# Side chains at the interface of a minibinder and a bacterial hydrolase

The binder covered a patch of a bacterial hydrolase built largely from loops and stretches of helix, where aromatic and aliphatic side chains lay among charged ones. Nothing here was measured: all structures and outcomes are computed predictions.

Target sequence: MFRISKEDTALIVIDVQEKLIPAMDPKVYERIRNNIIKLIKSFKIIGSPVLVTQQYTKGLGGTVKEITEEAGEEFFEKVTFSCCGEKAFIERLKNEGVKNLILVGMETHVCVLQTAVDLIENGFNVHVVADSVCSRAKFNWEIGLRFMEKAGAVVTVSETVLFQLLGAAGTPEFKEVSKLIK

Starting sequence of the 74-residue minibinder: SGLSESAKQEIQAFLYAYQVHEKSKESLEEHKEIMRDYFEEHGITIQQFFDFAKDELGWSEDEIRRIIKDVFGQ

Predicted starting complex, target first:
């Protein structure tokens, strides 16, 4: 549950949406956005799947351009808070054969938390990336992380995820991703 | 409440987005219109909304009445 590999790990980018972002602290959003983009680019280089969700787009807008430019425009649509409320999402995870799910996005204590709990209950290993998730209030971010850790998620950071996936130094993938980390 | 499961999910998403728009001060009037239009289209009454938000979502009566007044003028 603590070790991840490129063959059995996917990145899940949760609800980074146009009308949700203005409710976040702008400095916090800028920081997590940059980390999310680094993770997306790195997962593409490594060859591990990236899945993107969006919620209630008529009220919250679509996924932001910075994310769609890196991850593509295929989205899992949902009205529920948990991504697992969408059958197509669970089916895609099973079809990809992944065991480890790396969660980023917003809000830490709402959609991220409910998705993490549901994934754990469905037998997946969950890693929540503390420097790549946010909430409207810092306290909710803190409590959300603690809740997910208590539920059985690994609380990690973006750099740790990337070094775990890279494995050996000296590979072409290691060299490319190392430029993004610095 | 007499609401379909899809209507319950939609109302829950409405309430979440309402709080987001209140915080950001952006697009709130547009969002209220979306809420009103959905209720009209699907025949959702204010009483059904009130009962669902109170009994199933656990919102306080005062908070629900505030939102009803803000969105529907009642």
């Amino acid at each position: 549950m603590f070790r991840i590999s490129k063959e059995d790990t996917a990145l899940i980018v949760i609800d980074v949406q146009e009308k949700l972002i203005p409710a976040m602290d702008p400095k916090v959003y800028e920081r997590i956005r940059n980390n999310i983009i680094k993770l997306i680019k790195s997962f593409k280089i490594i060859g591990s799947p990236v899945l993107v969700t969006q919620q209630y787009t008529k009220g919250l807008g679509g996924t932001v351009k910075e994310i769609t430019e890196e991850a593509g425009e295929e989205f899992f649509e949902k009205v529920t808070f948990s991504c697992c409320g969408e059958k197509a999402f669970i089916e895609r995870l099973k079809n990809e054969g992944v065991k480890n799910l790396i969660l980023v996005g917003m809000e830490t204590h709402v959609c991220v938390l409910q998705t993490a709990v549901d994934l754990i209950e469905n037998g997946f290993n969950v890693h929540v990336v503390a420097d790549s998730v946010c909430s409207r209030a810092k306290f909710n971010w803190e409590i959300g992380l603690r809740f997910m850790e208590k539920a059985g998620a690994v609380v990690t950071v973006s750099e740790t995820v990337l070094f775990q996936l890279l494995g050996a130094a000296g590979t072409p993938e290691f060299k490319e991703v190392s430029k993004l980390i610095k | 409440s007499g609401l379909s499961e899809s209507a319950k999910q939609e109302i829950q998403a409405f309430l979440y987005a309402y709080q987001v728009h209140e915080k950001s001060k952006e697009s709130l009037e547009e969002h209220k219109e979306i809420m009103r239009d959905y209720f009209e289209e699907h025949g959702i009454t204010i009483q059904q909304f009130f009962d669902f938000a109170k009994d199933e979502l656990g919102w306080s009566e005062d908070e629900i009445r505030r939102i009803i007044k803000d969105v529907f003028g009642q």

The binder's first helix lay across target residues L20, Y56, L60 and F81, while its second reached target K19, Y56 and K58. Each step made one substitution in the running best, which was initially the starting design.

## 1. Q12→L

Binder Q12, in the first helix, rested against target F81. With Q12→L, the running best was predicted to remain the better binder. The variant could not be placed reliably on the target, leaving no contacts to explain why a more hydrophobic side chain fared worse beside an aromatic ring.

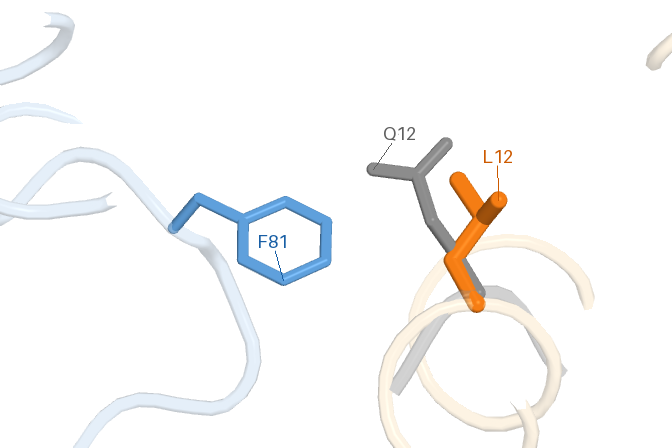
Q12→L beside target F81, with the old side chain in gray, the new one in orange and target residues in blue. The close-ups each come from a single predicted structure, whose polar contacts are dashed; the text counts only contacts that most of the models share.

## 2. Y16→E

Binder Y16, in the first helix, touched target L20, L60, F81 and V110 and hydrogen-bonded to E107. The Y16→E variant lost a great deal of predicted affinity, and its position on the target was uncertain. Glutamate probably failed to cover the hydrophobic patch while bringing a negative charge near target E107.

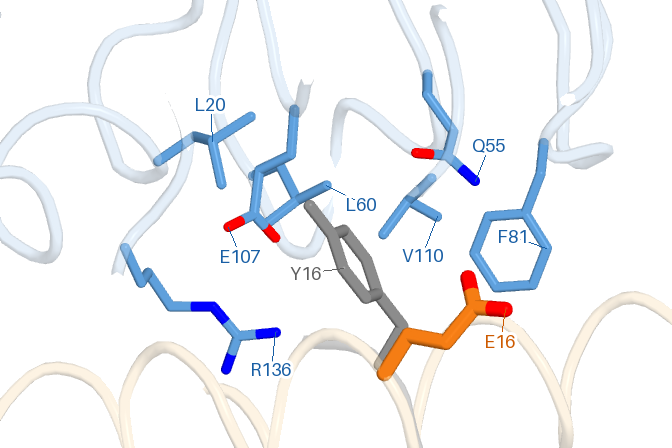
Y16→E, overlaid on the earlier design's pose, among target residues including L20, L60, F81, E107 and V110.

## 3. F14→R

Binder F14, in the first helix, lay against target Y56. The F14→R variant was expected to gain substantial affinity for the target, and it became the running best.

Arginine kept the contact with target Y56, which also gained a hydrogen bond from binder H31. Binder E10 traded its salt bridge to target K58 for contact with target V79, and binder V20 drew away from target L60. Arginine can lie along an aromatic ring while exposing its charge to water, which may have suited this site, although the surrounding rearrangement could also have contributed.

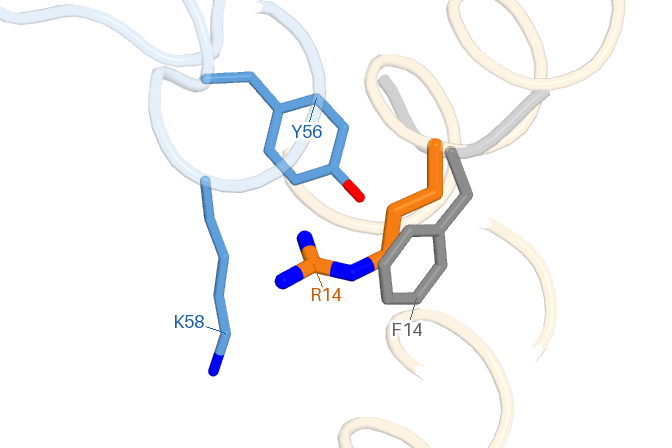
F14→R beside target Y56 and K58.

## 4. H31→L

Binder H31, in the second helix, now both touched and hydrogen-bonded to target Y56. The running best was predicted to outperform the H31→L variant. Leucine only grazed target G59, while binder A17 reached target G59 and binder V20 regained target L60. These additions apparently did not repay the lost interaction with the tyrosine.

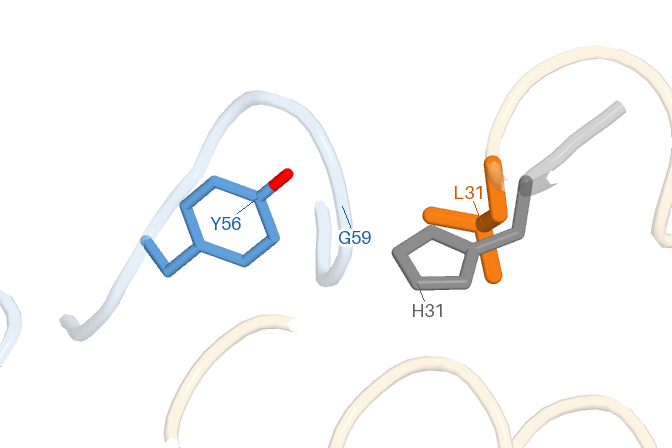
H31→L near target Y56 and G59.

## 5. A13→M

Binder A13, in the first helix, sat against target Y56 and V79. The A13→M variant roughly kept its predicted affinity and was not carried forward. Methionine retained those neighbours and also reached target Q55, T80 and F81. The cost of confining a flexible side chain may have offset the extra packing, so a broader footprint need not mean a better design.

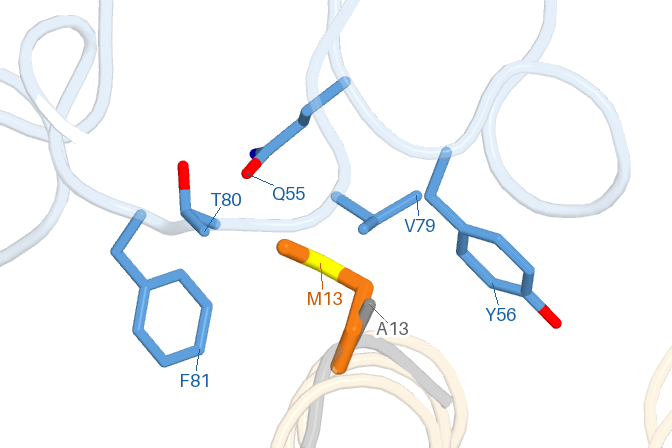
A13→M among target Q55, Y56, V79, T80 and F81.

## 6. H31→M

This substitution put methionine in place of the binder histidine bonded to target Y56. The H31→M variant was expected to lose considerable affinity for the target. Methionine settled against target G59 instead, binder A17 and V20 gained the same contacts as in step 4, and binder I34 left target K58. Neither leucine nor methionine reproduced the histidine's hydrogen bond, a likely reason for both results.

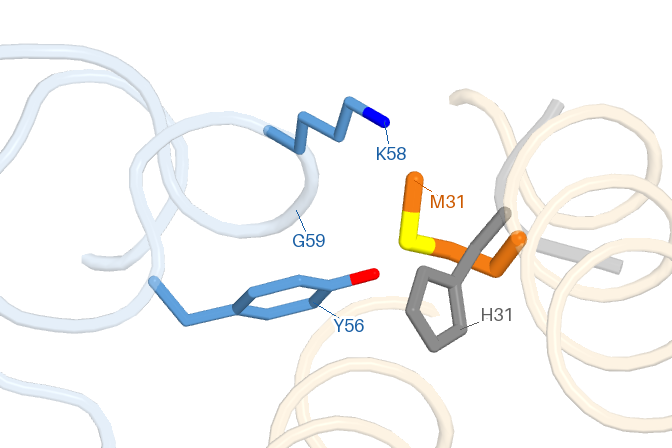
H31→M near target Y56, K58 and G59.

## 7. Q12→T

Binder Q12, the neighbour of target F81, was changed to the shorter threonine. Against Q12→T, the running best was predicted to be by far the better binder. Threonine still touched F81, so the contacts did not explain the loss. Together with step 1, this suggested that the site preferred glutamine's long, polar side chain to a compact, branched one.

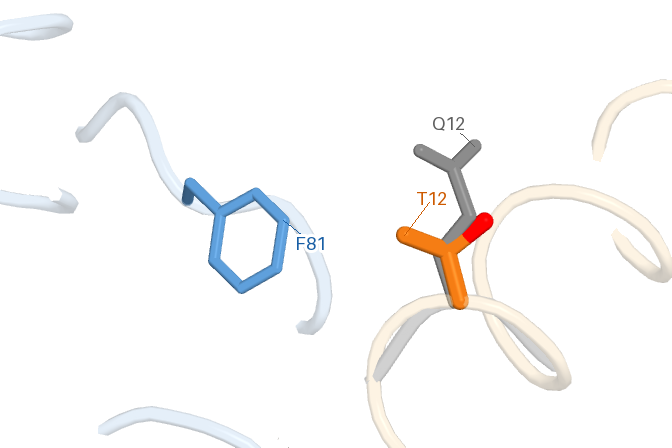
Q12→T beside target F81.

## 8. A17→V

Binder A17, in the first helix, was tucked against target Y56 and L60. The A17→V variant suffered a large drop in computed affinity, and no dependable binding arrangement emerged. Valine's extra methyl groups probably did not fit where the helix approached the target so closely.

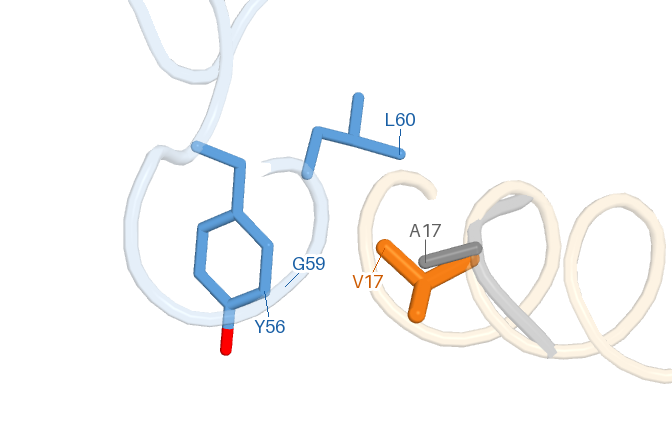
A17→V beside target Y56, G59 and L60.

## 9. V20→Q

Binder V20, late in the first helix, made a hydrophobic contact with target L20. The V20→Q variant was expected to bind the target much more weakly. Its placement was unresolved, but a plausible cause was the cost of pressing a polar amide against leucine, whose side chain offers no hydrogen bond in return.

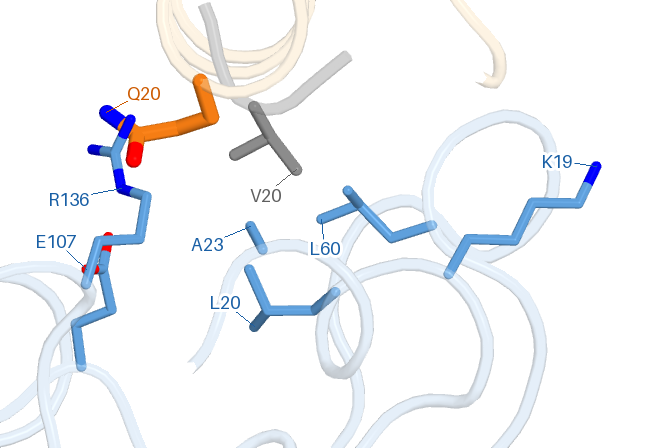
V20→Q, overlaid on the earlier design's pose, among target residues including L20, L60 and R136.

## 10. H21→S

Binder H21, at the end of the first helix, leaned on target K19 and hydrogen-bonded to the backbone of target G59. With H21→S, the running best remained the stronger predicted binder.

Serine made no lasting contact with the target. Binder H31 abandoned target Y56 to bond with the G59 backbone, and binder I34 lost target K58. Serine was probably too short to fill the histidine's role, and the disturbance seemed to spread to the second helix.

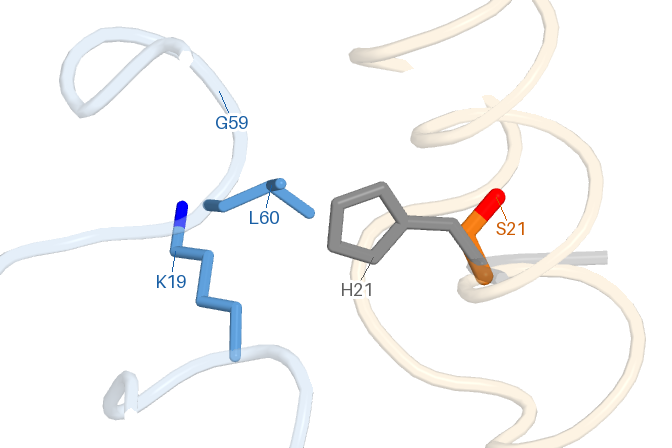
H21→S near target K19, G59 and L60.

## 11. S24→N

Binder S24, in the loop between the first two helices, had touched target P22 and A23 in the starting design but had no consistent partner in the running best. The S24→N variant gained predicted affinity and was carried forward, along with R14.

Asparagine had no consistent target partner either, though binder V20 recovered its contact with target L60. The benefit was presumably indirect, perhaps because asparagine readily adopts the backbone angles found in turns.

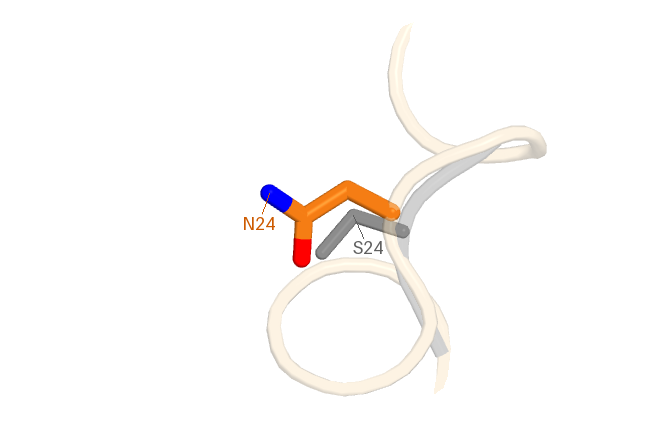
S24→N, with no target residue near enough to be drawn.

## 12. H31→M

With N24 in place, binder H31 still lay against target Y56 and hydrogen-bonded to it. The H31→M variant was again expected to lose much of its affinity for the target. Methionine moved to target G59, and binder A13 picked up target V79. This time binder I34 kept its contact, pointing to the lost Y56 interaction as the likely common cause.

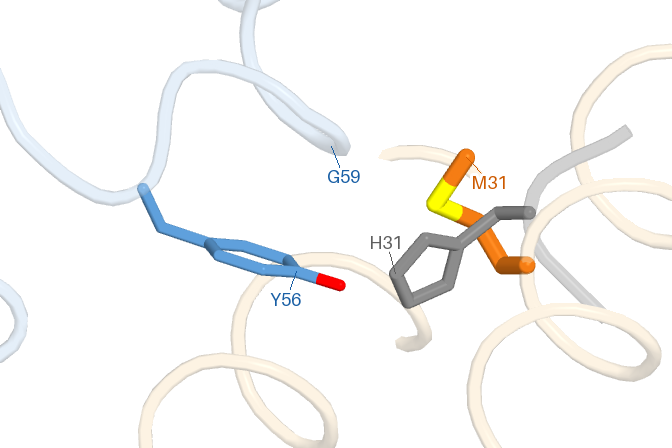
H31→M near target Y56 and G59.

## 13. S27→L

Binder S27, in the second helix, had touched target K19 at the start but by now made no regular contact. The S27→L variant was predicted to outperform the running best and replaced it, adding L27 to R14 and N24.

Leucine reached target K19, while binder V20 again lost target L60. Lysine carries its charge at the end of a hydrocarbon stem, which probably gave leucine a surface to cover. Leucine also favors helices more than serine does and may have steadied this one.

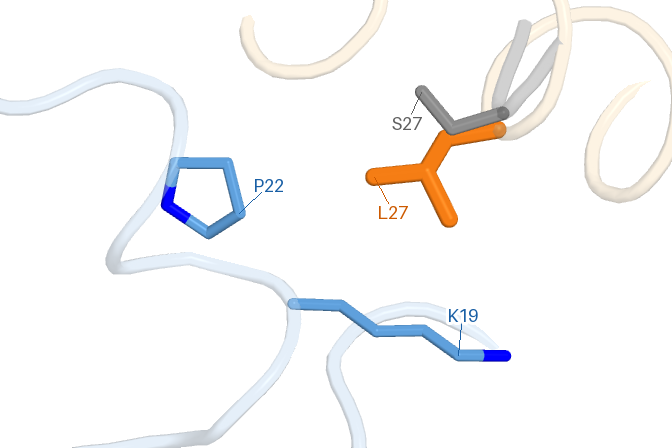
S27→L beside target K19 and P22.

## 14. E30→P

Binder E30, in the second helix, formed a salt bridge with target K19. The E30→P variant's modelled affinity fell sharply, and the complex had no trustworthy geometry. Proline removes the negative charge and lacks the backbone amide hydrogen that a helix relies on, so either effect could have been responsible.

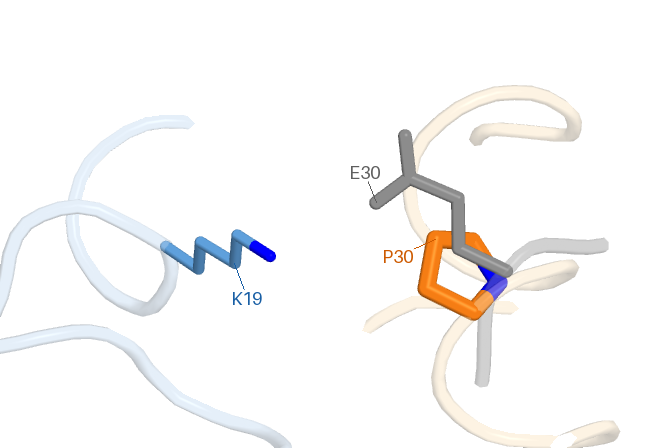
E30→P, overlaid on the earlier design's pose, beside target K19.

## 15. E10→I

Binder E10, in the first helix, rested on target V79. The E10→I variant was expected to have far less affinity for the target, and it could not be positioned with confidence. The earlier contact did not explain this, since isoleucine would ordinarily suit a valine neighbour.

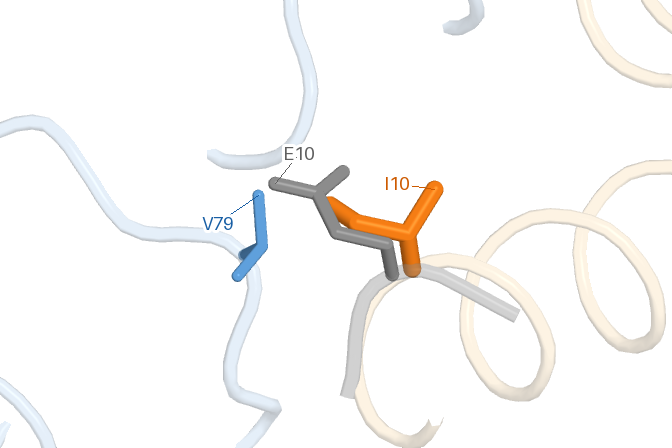
E10→I, overlaid on the earlier design's pose, beside target V79.

## 16. A13→L

In the running best, binder A13 touched target Y56. With A13→L, the running best was predicted to stay well ahead as a binder. The variant had no well-defined place on the target. Size alone was an unlikely cause, because methionine had been tolerated in an earlier background. Branched leucine may have been unable to thread into space that the slender methionine could reach.

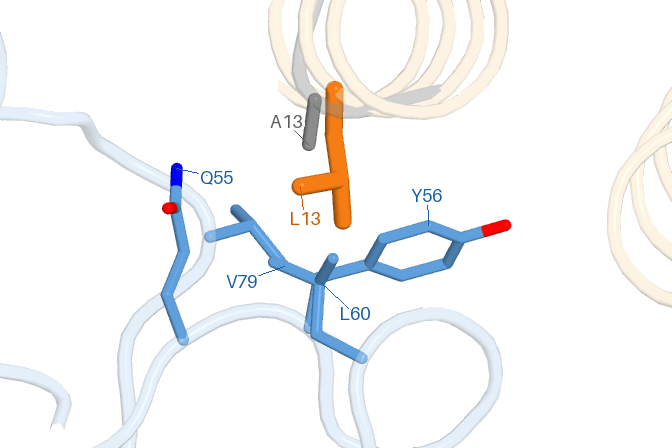
A13→L, overlaid on the earlier design's pose, among target Q55, Y56, L60 and V79.

## 17. Y16→L

Binder Y16 now lay against target L60, F81 and V110, still hydrogen-bonded to E107. The Y16→L variant lost predicted affinity. Of those partners leucine kept only F81, while binder V20 gained target R136. The setback was milder than glutamate's in step 2, suggesting that a hydrophobic side chain did part of the job, while tyrosine's ring and hydroxyl did more.

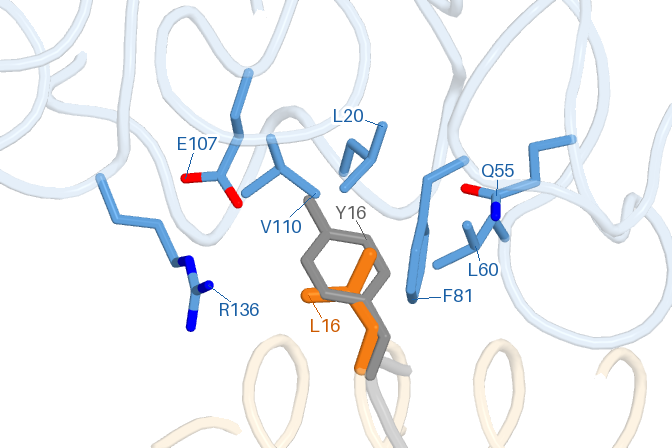
Y16→L among target residues including L60, F81, E107, V110 and R136.

## 18. E10→K

This substitution reversed the charge of binder E10, the neighbour of target V79. The E10→K variant was expected to lose affinity heavily, and its binding mode was uncertain. With both isoleucine and lysine disfavored, the negative charge may have mattered, perhaps through longer-range attraction to target K58 or binder R14. The contacts did not settle the question.

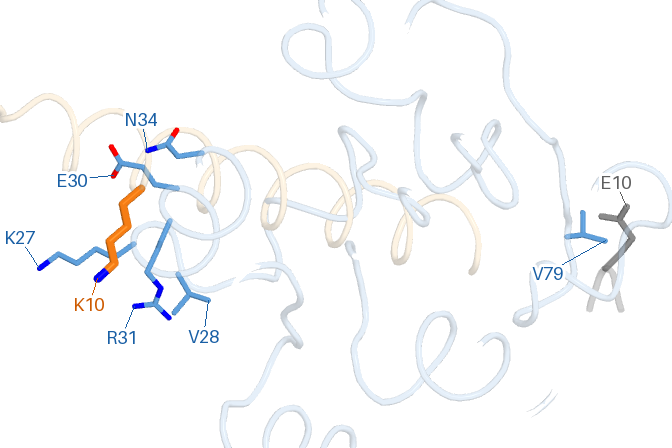
E10→K, overlaid on the earlier design's pose, with the target's K27, V28, E30, R31, N34 and V79.

## The best design

The best design overall carried F14→R/S24→N/S27→L. It was predicted to bind far better than the starting design, and its interface was modelled with confidence.

Final sequence: SGLSESAKQEIQARLYAYQVHEKNKELLEEHKEIMRDYFEEHGITIQQFFDFAKDELGWSEDEIRRIIKDVFGQ

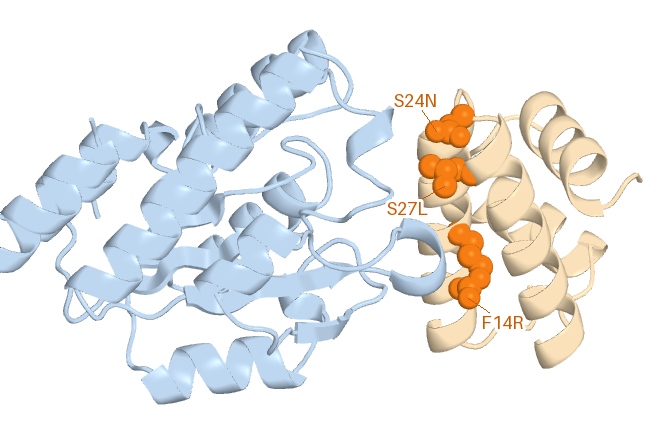
The whole final complex, with the target in pale blue, the binder in pale orange and the side chains that differ from the start as orange spheres.

## What this target wants from a binder

Around target Y56, the predictions favored arginine over phenylalanine at binder position 14, a hydrogen-bonding histidine at 31, and alanines at 13 and 17. Methionine was tolerated at 13 without benefit. The hydrophobic patch beside target E107 was best served by binder Y16, flanked by binder Q12 on target F81 and binder V20 on target L20.

Around target K19, the favored binder had leucine at 27 for packing, glutamate at 30 for the salt bridge, and histidine at 21, which also bonded to the target backbone. Asparagine was preferred at binder position 24 despite making no steady contact.

In the binder, the predictions argued against branched hydrophobic residues at 13 and 17, leucine or threonine at 12, glutamate or leucine at 16, glutamine at 20, serine at 21 and proline at 30. They also disfavored giving up the acid at 10 or exchanging H31 for an aliphatic side chain. Added hydrophobic bulk was favored only at 27, where it replaced a small residue that had no steady partner to lose.